User: The target is a helix-turn-helix transcriptional regulator from Eggerthellaceae.

Target sequence: MNGDFKIGLGTAIRMRRAKANLKKEQFALMVGINRLTLRKIESGTANPQLDVLLKIANGLDVPISTLFFEGEALAREFAEKRPFA

Starting antibody Fv, numbered sequentially along each chain: VH: QVQLVQSGAEVKKPGSSVKVSCKASGGSFSSRTISWVRQAPGQGLEWMGGIFTLFGAANYAQKFQGRVTITADESTSTAYMELSSLRSEDTAVYYCARRGRYNRGGIELFRRTLDIWGQGTTVTVSS VL: QSALTQPASVSASPGQSITISCTGTSSDVDLLDYVSWYQQHPGKAPKLLIFDVSKRPSGVSHRFSGSKSGNTASLTISGLQAEDEADYYCASSVLIFQWVFGTGTKVTVL

A model of the two together, with the target as the first chain:
Amino acid sequence: MNGDFKIGLGTAIRMRRAKANLKKEQFALMVGINRLTLRKIESGTANPQLDVLLKIANGLDVPISTLFFEGEALAREFAEKRPFA
Amino acid sequence: QVQLVQSGAEVKKPGSSVKVSCKASGGSFSSRTISWVRQAPGQGLEWMGGIFTLFGAANYAQKFQGRVTITADESTSTAYMELSSLRSEDTAVYYCARRGRYNRGGIELFRRTLDIWGQGTTVTVSS
Amino acid sequence: QSALTQPASVSASPGQSITISCTGTSSDVDLLDYVSWYQQHPGKAPKLLIFDVSKRPSGVSHRFSGSKSGNTASLTISGLQAEDEADYYCASSVLIFQWVFGTGTKVTVL
Repeated sequence: MNGDFKIGLGTAIRMRRAKANLKKEQFALMVGINRLTLRKIESGTANPQLDVLLKIANGLDVPISTLFFEGEALAREFAEKRPFA
Repeated sequence: QVQLVQSGAEVKKPGSSVKVSCKASGGSFSSRTISWVRQAPGQGLEWMGGIFTLFGAANYAQKFQGRVTITADESTSTAYMELSSLRSEDTAVYYCARRGRYNRGGIELFRRTLDIWGQGTTVTVSS
Repeated sequence: QSALTQPASVSASPGQSITISCTGTSSDVDLLDYVSWYQQHPGKAPKLLIFDVSKRPSGVSHRFSGSKSGNTASLTISGLQAEDEADYYCASSVLIFQWVFGTGTKVTVL
């Protein structure tokens, strides 16, 4: 559940950043966060502080609740597509 | 106190180009978003494009893609908008505007506003 | 694509209240979450009037108020005065650099 959500959230962030035509380094500089931290967030391997997520949402011009909603929806899709034994 | 001062009015022939400048004074220019917005006579406001000044990343409205170039020069605190292949329909007042910022709990965030506007530059395209 | 629709004109007598609507399309669900409003007098640059739906910058009269319900934002001018005669635009930022402006409303004081 936590792993699926982090992947979903990271995917939502990456998709919106890419739509704005910004590289990870550019976006990280623009919102004032570490590029490696952004890479880990987008890949779903970080446990970022809330302030980092607020900077990201602010930089994407969306409410943080929208990113969380999209992250949960994507996480649900990923779980449904997993094979069961 | 914070001002965006634009270059003066221009009269141009169809097919030519115009380059409008927008100089910031009394405030920071670096790490700011500058937008260009135009207004044809009797018409509404139309966003053309914008730039993040630190690394010069620009984004353009689809309508202007291929004809507009937006740049920034940090050393002079000046943004530029160049529109090529001018037509009579490009007759308008061209504004630059700066995106707002605010501090919340010690972090700097973008405000979803255009808080400072230049005075506008009238560009007239006629034969 | 993204659009913010406003009435073309609104008029009222001095002292009355008016409301200007700003309606987004259903495809832009979050477009109005942080709407801003701009006042433009003839021959002048737009001036920020309201931000984040309902907040006033320093120096803007309390006669201006903003609200949002569903897919519609509203600007209300109470106690209408002659100097309120101007064009009014709603706006929203879309993806960092991008902006959508409403179609604009001419306010006439009778």

Reply: All structures and binding effects here are computational predictions, with no experimental measurements behind them.

User: Is the mutant with heavy Phe55Asn and light Leu95Glu expected to keep, gain or lose binding?

Reply: It is predicted to lose binding, so the starting design remains the reference. In CDR-H2, heavy Phe55 rests against target Gln26 and Leu29; asparagine still touches Leu29 and hydrogen-bonds to the Gln26 backbone. In CDR-L3, the glutamate adds a salt bridge to target Lys19. However, light Ile96 loses its backbone hydrogen bond to target Asp61, and light Asp33 leaves target Pro63. The new polar contacts may not repay those losses.

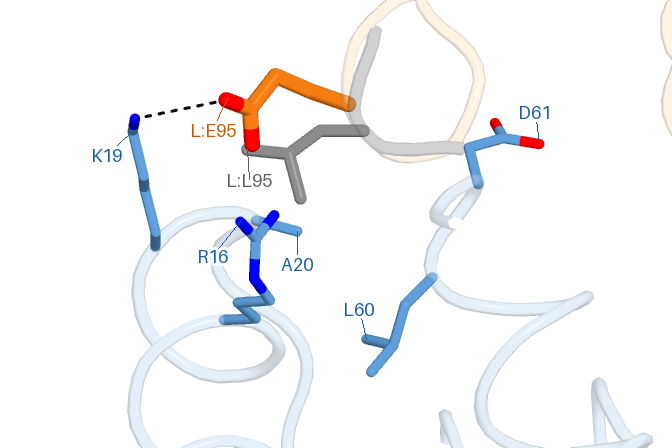
Light Leu95Glu with target Arg16, Lys19, Ala20, Leu60 and Asp61, showing the old side chain in gray, the new in orange and the target's residues in blue. These views use one predicted model apiece and draw its polar contacts as dashes; the discussion ignores those that don't recur across predictions.

User: If heavy Phe110Tyr and light Asp30Glu were made, would binding suffer?

Reply: Yes, predicted binding suffers badly, and both are dropped. Heavy Phe110, in CDR-H3, lies against target Met30, Asn58 and Gly59, with a backbone hydrogen bond to Asn58. Tyrosine makes no lasting contact, and the pose shifts, perhaps because its hydroxyl fits poorly there. Light Asp30 only grazes the target, and glutamate loses even that.

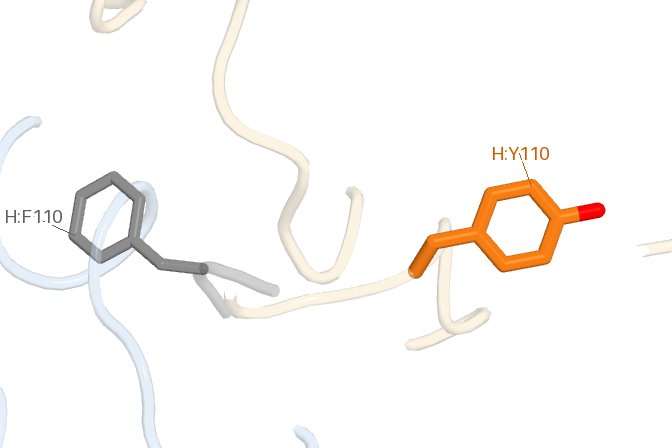
Heavy Phe110Tyr, with the old binder laid onto the new pose and no target residue close enough to draw.

User: True or false: heavy Phe55Ala with light Phe97Trp would outperform the reference.

Reply: False, the two are predicted to tie, so the reference stays. Heavy Ala55 keeps target Gln26 but gives up Leu29, which heavy Phe52 picks up. In CDR-L3, the larger tryptophan extends from target Leu22 to Met30 and gains a backbone hydrogen bond to Asp61. Losses elsewhere, including heavy Arg112's hydrogen bond to target Val62, may offset this.

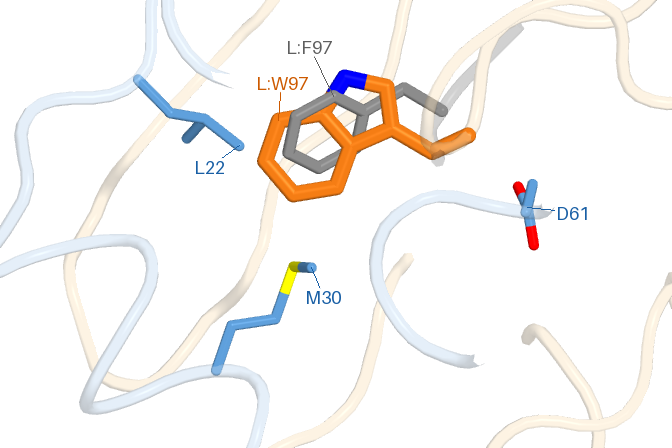
Light Phe97Trp with target Leu22, Met30 and Asp61.

User: Would heavy Ser31Arg with heavy Phe55Ala bind more weakly than the reference, or more strongly?

Reply: More strongly, by prediction, and this mutant becomes the reference. Heavy Ser31, in CDR-H1, has no stable contact, whereas the long arginine reaches the backbone of target Leu29 with a hydrogen bond. Heavy Ala55 again keeps only target Gln26, while heavy Phe52 and Leu54 close onto Leu29. Since the alanine also appears in the tied mutant, arginine plausibly helps, but neither change is tested alone.

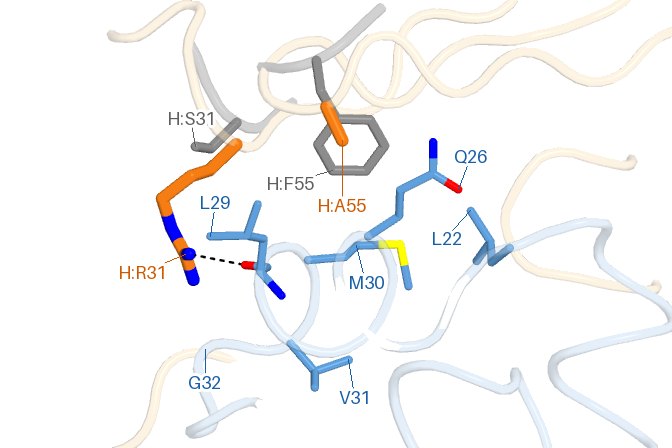
Heavy Phe55Ala and Ser31Arg with target Leu22, Gln26, Leu29, Met30, Val31 and Gly32.

User: Would heavy Arg99Asn with light Leu95Val leave the antibody binding any differently?

Reply: Yes, far more weakly in the prediction, so neither is kept. Heavy Arg99, in CDR-H3, forms a salt bridge with target Asp61 that the short, neutral asparagine cannot replace. Heavy Arg112 also loses its hydrogen bond to the Asp61 backbone. The smaller light Val95 keeps target Ala20 but loses Lys19. The missing charge pair seems the likelier cause.

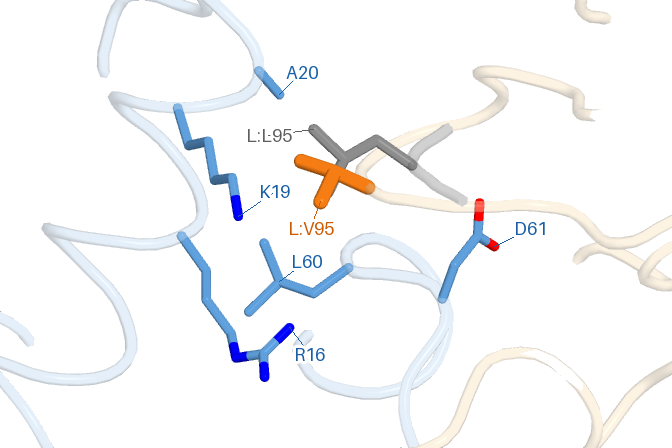
Light Leu95Val with target Arg16, Lys19, Ala20, Leu60 and Asp61.

User: Should I expect heavy Thr33Val with light Phe97Trp to keep, gain or lose binding?

Reply: It is expected to gain binding, and it takes over as the reference. Light Phe97 now touches target Leu22 and Met30; tryptophan keeps both, adds Ala20 and hydrogen-bonds to its backbone. Its broad ring carries a donor that phenylalanine lacks. Heavy Val33 just brushes target Met30, where threonine had no firm contact. Tryptophan's earlier appearance in a tie suggests that any benefit depends on the accompanying changes.

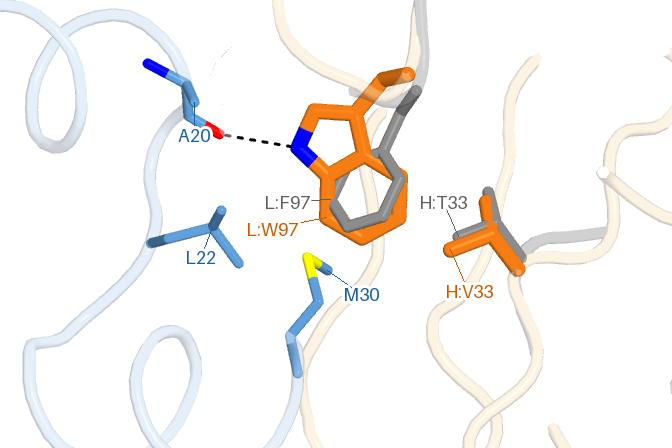
Light Phe97Trp and heavy Thr33Val with target Ala20, Leu22 and Met30.

User: Would binding suffer with heavy Phe110Val plus light Tyr34Arg, Val94Tyr and Leu95Val?

Reply: Yes, predicted binding falls sharply, and the reference stands. No reliable pose emerges, so new contacts cannot be read. In the reference, heavy Phe110 holds target Met30 and Asn58, while light Tyr34, Val94 and Leu95 touch target Pro63, Asp61 and Lys19 respectively. Valine may be too small to replace the phenylalanine ring, but any of these changes could contribute.

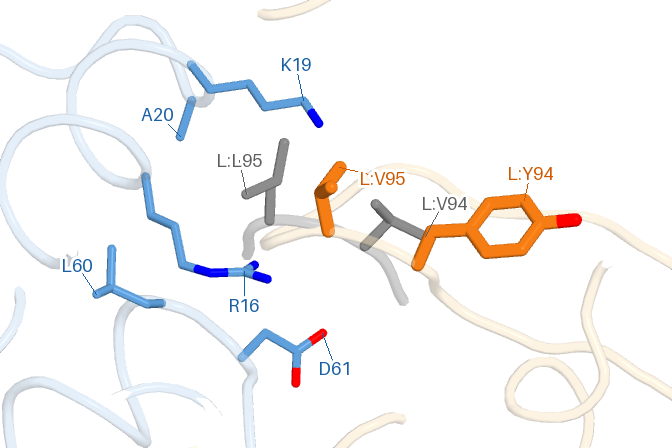
Light Leu95Val and Val94Tyr with target Arg16, Lys19, Ala20, Leu60 and Asp61.

User: True or false: heavy Ser28Thr and Ala58Thr with light Asp33Asn and Leu95Ser would outperform the reference.

Reply: True, according to the prediction, and all four pass into the new reference. Heavy Thr58 gains a backbone hydrogen bond to target Asn21, where alanine made no contact. Light Ser95 trades leucine's packing on target Lys19 for a backbone hydrogen bond to Asp61. Meanwhile, heavy Asn59 and light Ile96 lose hydrogen bonds to target Ala20 and Asp61. Heavy 28 and light 33 stay off the target. The bonds are mostly rearranged, so the contacts do not clearly explain the gain.

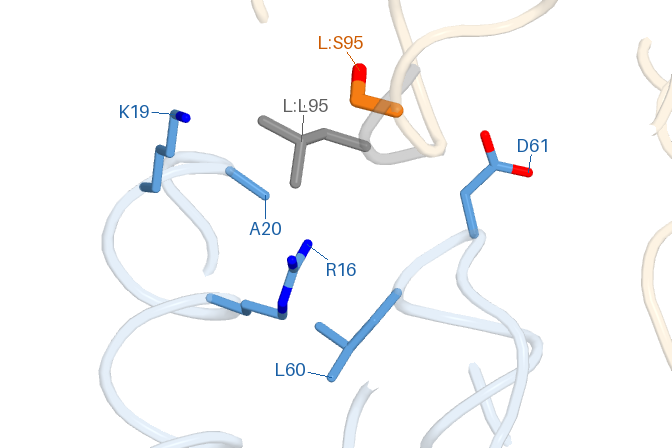
Light Leu95Ser with target Arg16, Lys19, Ala20, Leu60 and Asp61.

User: Would heavy Leu54Phe, Ala55Ser, Ile107Ser and Phe110Ser make binding weaker or stronger?

Reply: Much weaker, the prediction says, and the mutant is set aside. Heavy Ile107 lies against target Asp51 and Lys55, and heavy Phe110 against Met30; neither serine holds a contact. The antibody sits differently: heavy 54 moves from target Leu29 to Lys55 and Asn58, and heavy 55 from Gln26 to Met30 and Val31. Stripping hydrophobic bulk from CDR-H3 may remove what anchors the original pose.

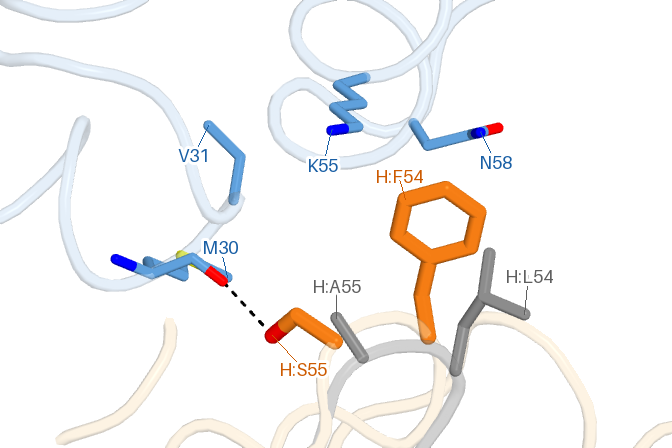
Heavy Ala55Ser and Leu54Phe with target Met30, Val31, Lys55 and Asn58, the old binder laid onto the new pose.

User: Would light Ser93Arg with light Trp97Ile alter binding?

Reply: Yes, it is predicted to be far weaker, so the reference is unchanged. Light Ser93 hydrogen-bonds to target Asp61, and arginine adds a salt bridge there. But heavy Arg112 loses its packing and hydrogen bond with Asp61, suggesting that the arginines compete. Light Ile97 retains only target Met30, giving up Leu22 and both contacts with Ala20. Heavy Thr58 also loses its bond to target Asn21.

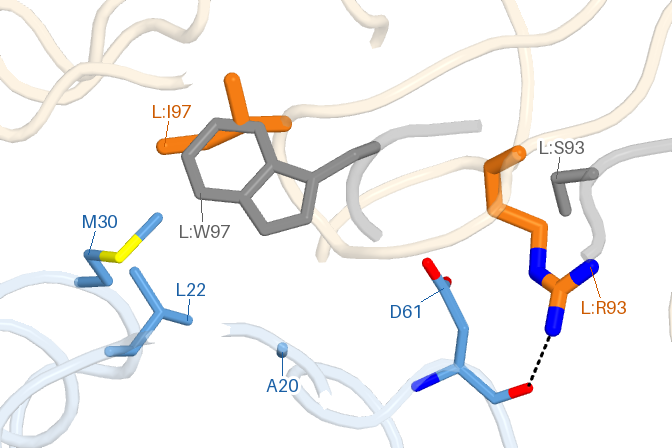
Light Trp97Ile and Ser93Arg with target Ala20, Leu22, Met30 and Asp61.

User: Is heavy Thr113Tyr with light Val35Ala likely to keep, gain or lose binding?

Reply: It is predicted to keep it, and the reference stays. Neither position, in CDR-H3 and CDR-L1 respectively, engages the target before or after, which probably explains why the size changes are tolerated.

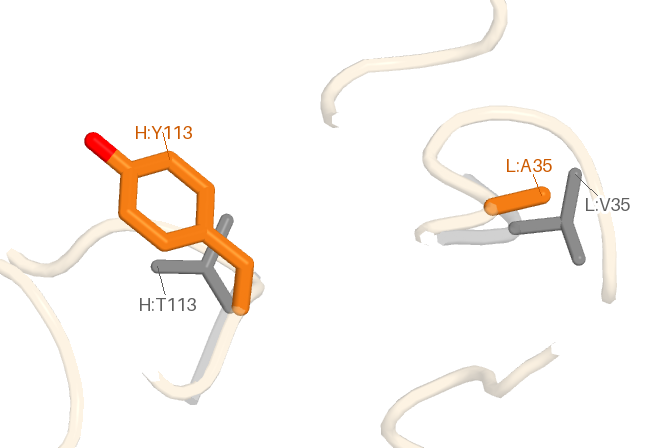
Heavy Thr113Tyr and light Val35Ala, with no target residue near enough to draw.

User: If heavy Arg31Lys, Val33Ala, Phe52Gln and Ala55Leu were made, would binding suffer?

Reply: Yes, severely in the prediction, and none is adopted. In the reference, heavy Arg31 bonds to the target Leu29 backbone, heavy Phe52 covers Leu29 and Met30, heavy Val33 grazes Met30, and heavy Ala55 meets Gln26. The mutant has no trustworthy pose to compare. Polar glutamine may be a poor substitute for a ring on this hydrophobic patch, though its effect is not isolated.

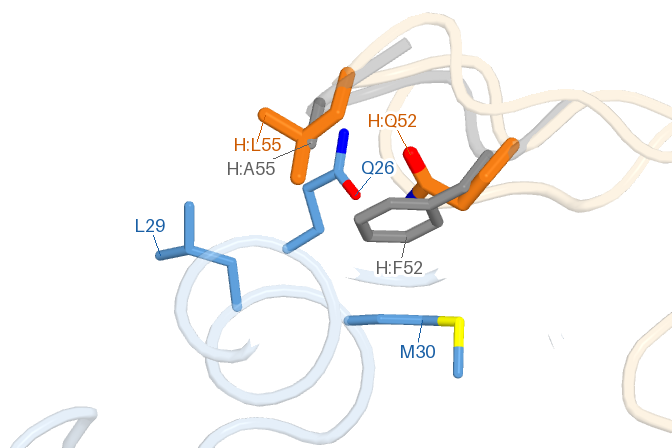
Heavy Ala55Leu and Phe52Gln with target Gln26, Leu29 and Met30.

User: True or false: heavy Ala57Leu, Leu109Pro and Arg112Pro with light Trp97Tyr would beat the reference.

Reply: False, it is predicted to fall far short, without a dependable pose, and is discarded. The changes disturb heavy Ala57 on target Gln26, heavy Leu109 on Lys55 and Asn58, heavy Arg112 on Asp61, and light Trp97 on Ala20, Leu22 and Met30. The prolines could distort CDR-H3, and one also removes a salt bridge.

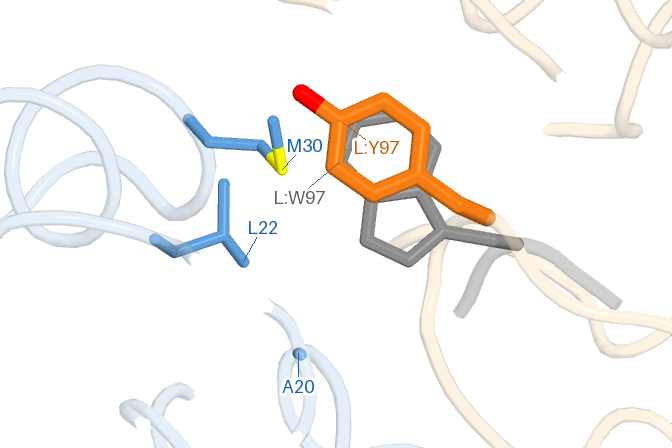
Light Trp97Tyr with target Ala20, Leu22 and Met30.

User: Would heavy Phe110His with heavy Arg112Leu bind more weakly or more strongly?

Reply: Far more weakly, by prediction, so the reference holds. The mutant cannot be placed with confidence. Histidine is smaller and more polar than the phenylalanine lying on target Met30, and leucine cannot reproduce arginine's salt bridge to target Asp61. Either loss could matter.

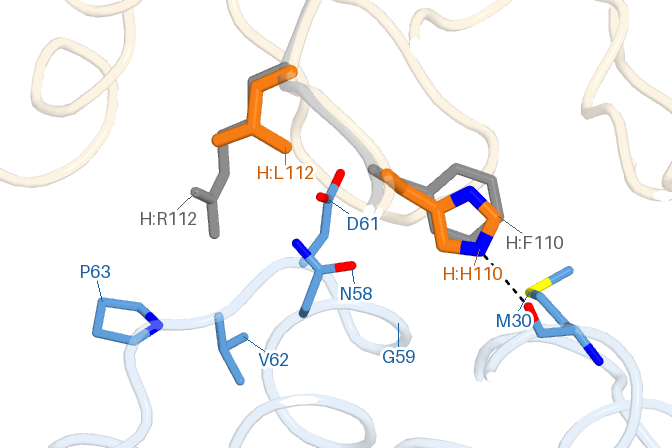
Heavy Phe110His and Arg112Leu with target Met30, Asn58, Gly59, Asp61, Val62 and Pro63.

User: Would light Asp30Gly with light Gln98Glu make any difference to binding?

Reply: Essentially none is predicted, and the reference is retained. Neither position has a lasting target contact in either design, so relocating a negative charge here appears harmless.

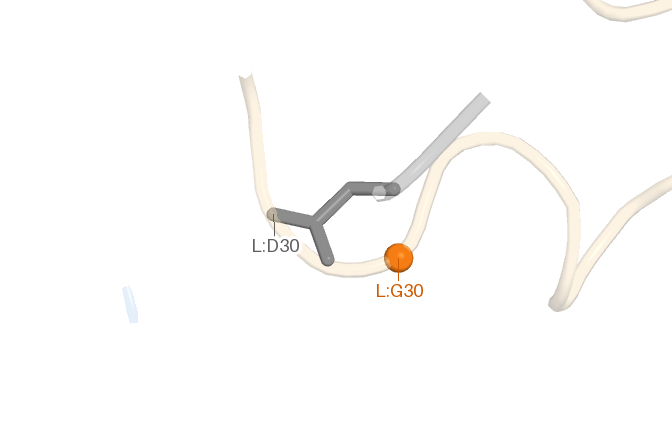
Light Asp30Gly, with no target residue within drawing range.

User: Which design is best overall?

Reply: The one carrying heavy Ser28Thr, Ser31Arg, Thr33Val, Phe55Ala and Ala58Thr, with light Asp33Asn, Leu95Ser and Phe97Trp. It is predicted to bind far better than the start, with a confidently modelled interface.

Its sequence: VH: QVQLVQSGAEVKKPGSSVKVSCKASGGTFSRRVISWVRQAPGQGLEWMGGIFTLAGATNYAQKFQGRVTITADESTSTAYMELSSLRSEDTAVYYCARRGRYNRGGIELFRRTLDIWGQGTTVTVSS VL: QSALTQPASVSASPGQSITISCTGTSSDVDLLNYVSWYQQHPGKAPKLLIFDVSKRPSGVSHRFSGSKSGNTASLTISGLQAEDEADYYCASSVSIWQWVFGTGTKVTVL

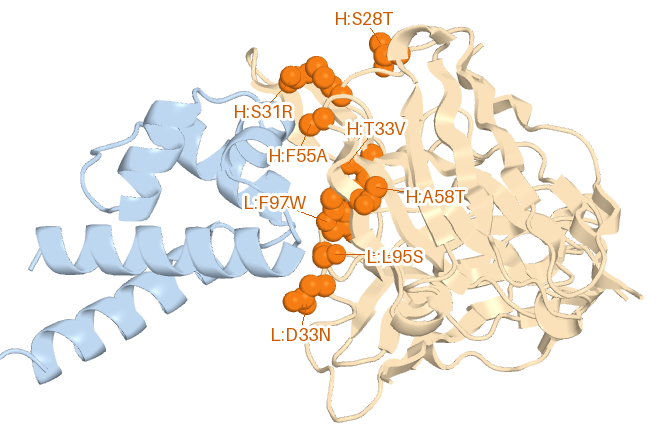
The whole final complex, with the target in pale blue, the binder in pale orange and side chains that differ from the start as orange spheres.

User: What does this target want from a binder?

Reply: The predictions favor hydrophobic cover for target Leu22, Leu29 and Met30, supplied by heavy Phe52, Leu54 and Phe110 and light Ile96 and Trp97. Heavy Ile107 and Leu109 add nonpolar packing around target Lys55. Target Asp61 wants positive partners at heavy Arg99 and Arg112, with small hydrogen-bonding neighbors at light Ser93 and Ser95. Around the edge, the favored design has a small residue at heavy 55 and hydrogen bonds from heavy Arg31, heavy Thr58 and light Trp97 to target Leu29, Asn21 and Ala20.

The predictions argue against replacing heavy Phe110, since every mutant that does so shifts or loses its pose. They also disfavor removing either arginine at target Asp61, crowding in another, shrinking light Trp97 or putting prolines in CDR-H3. Each of those changes comes with others, so the evidence is stronger for the overall pattern than for any single residue.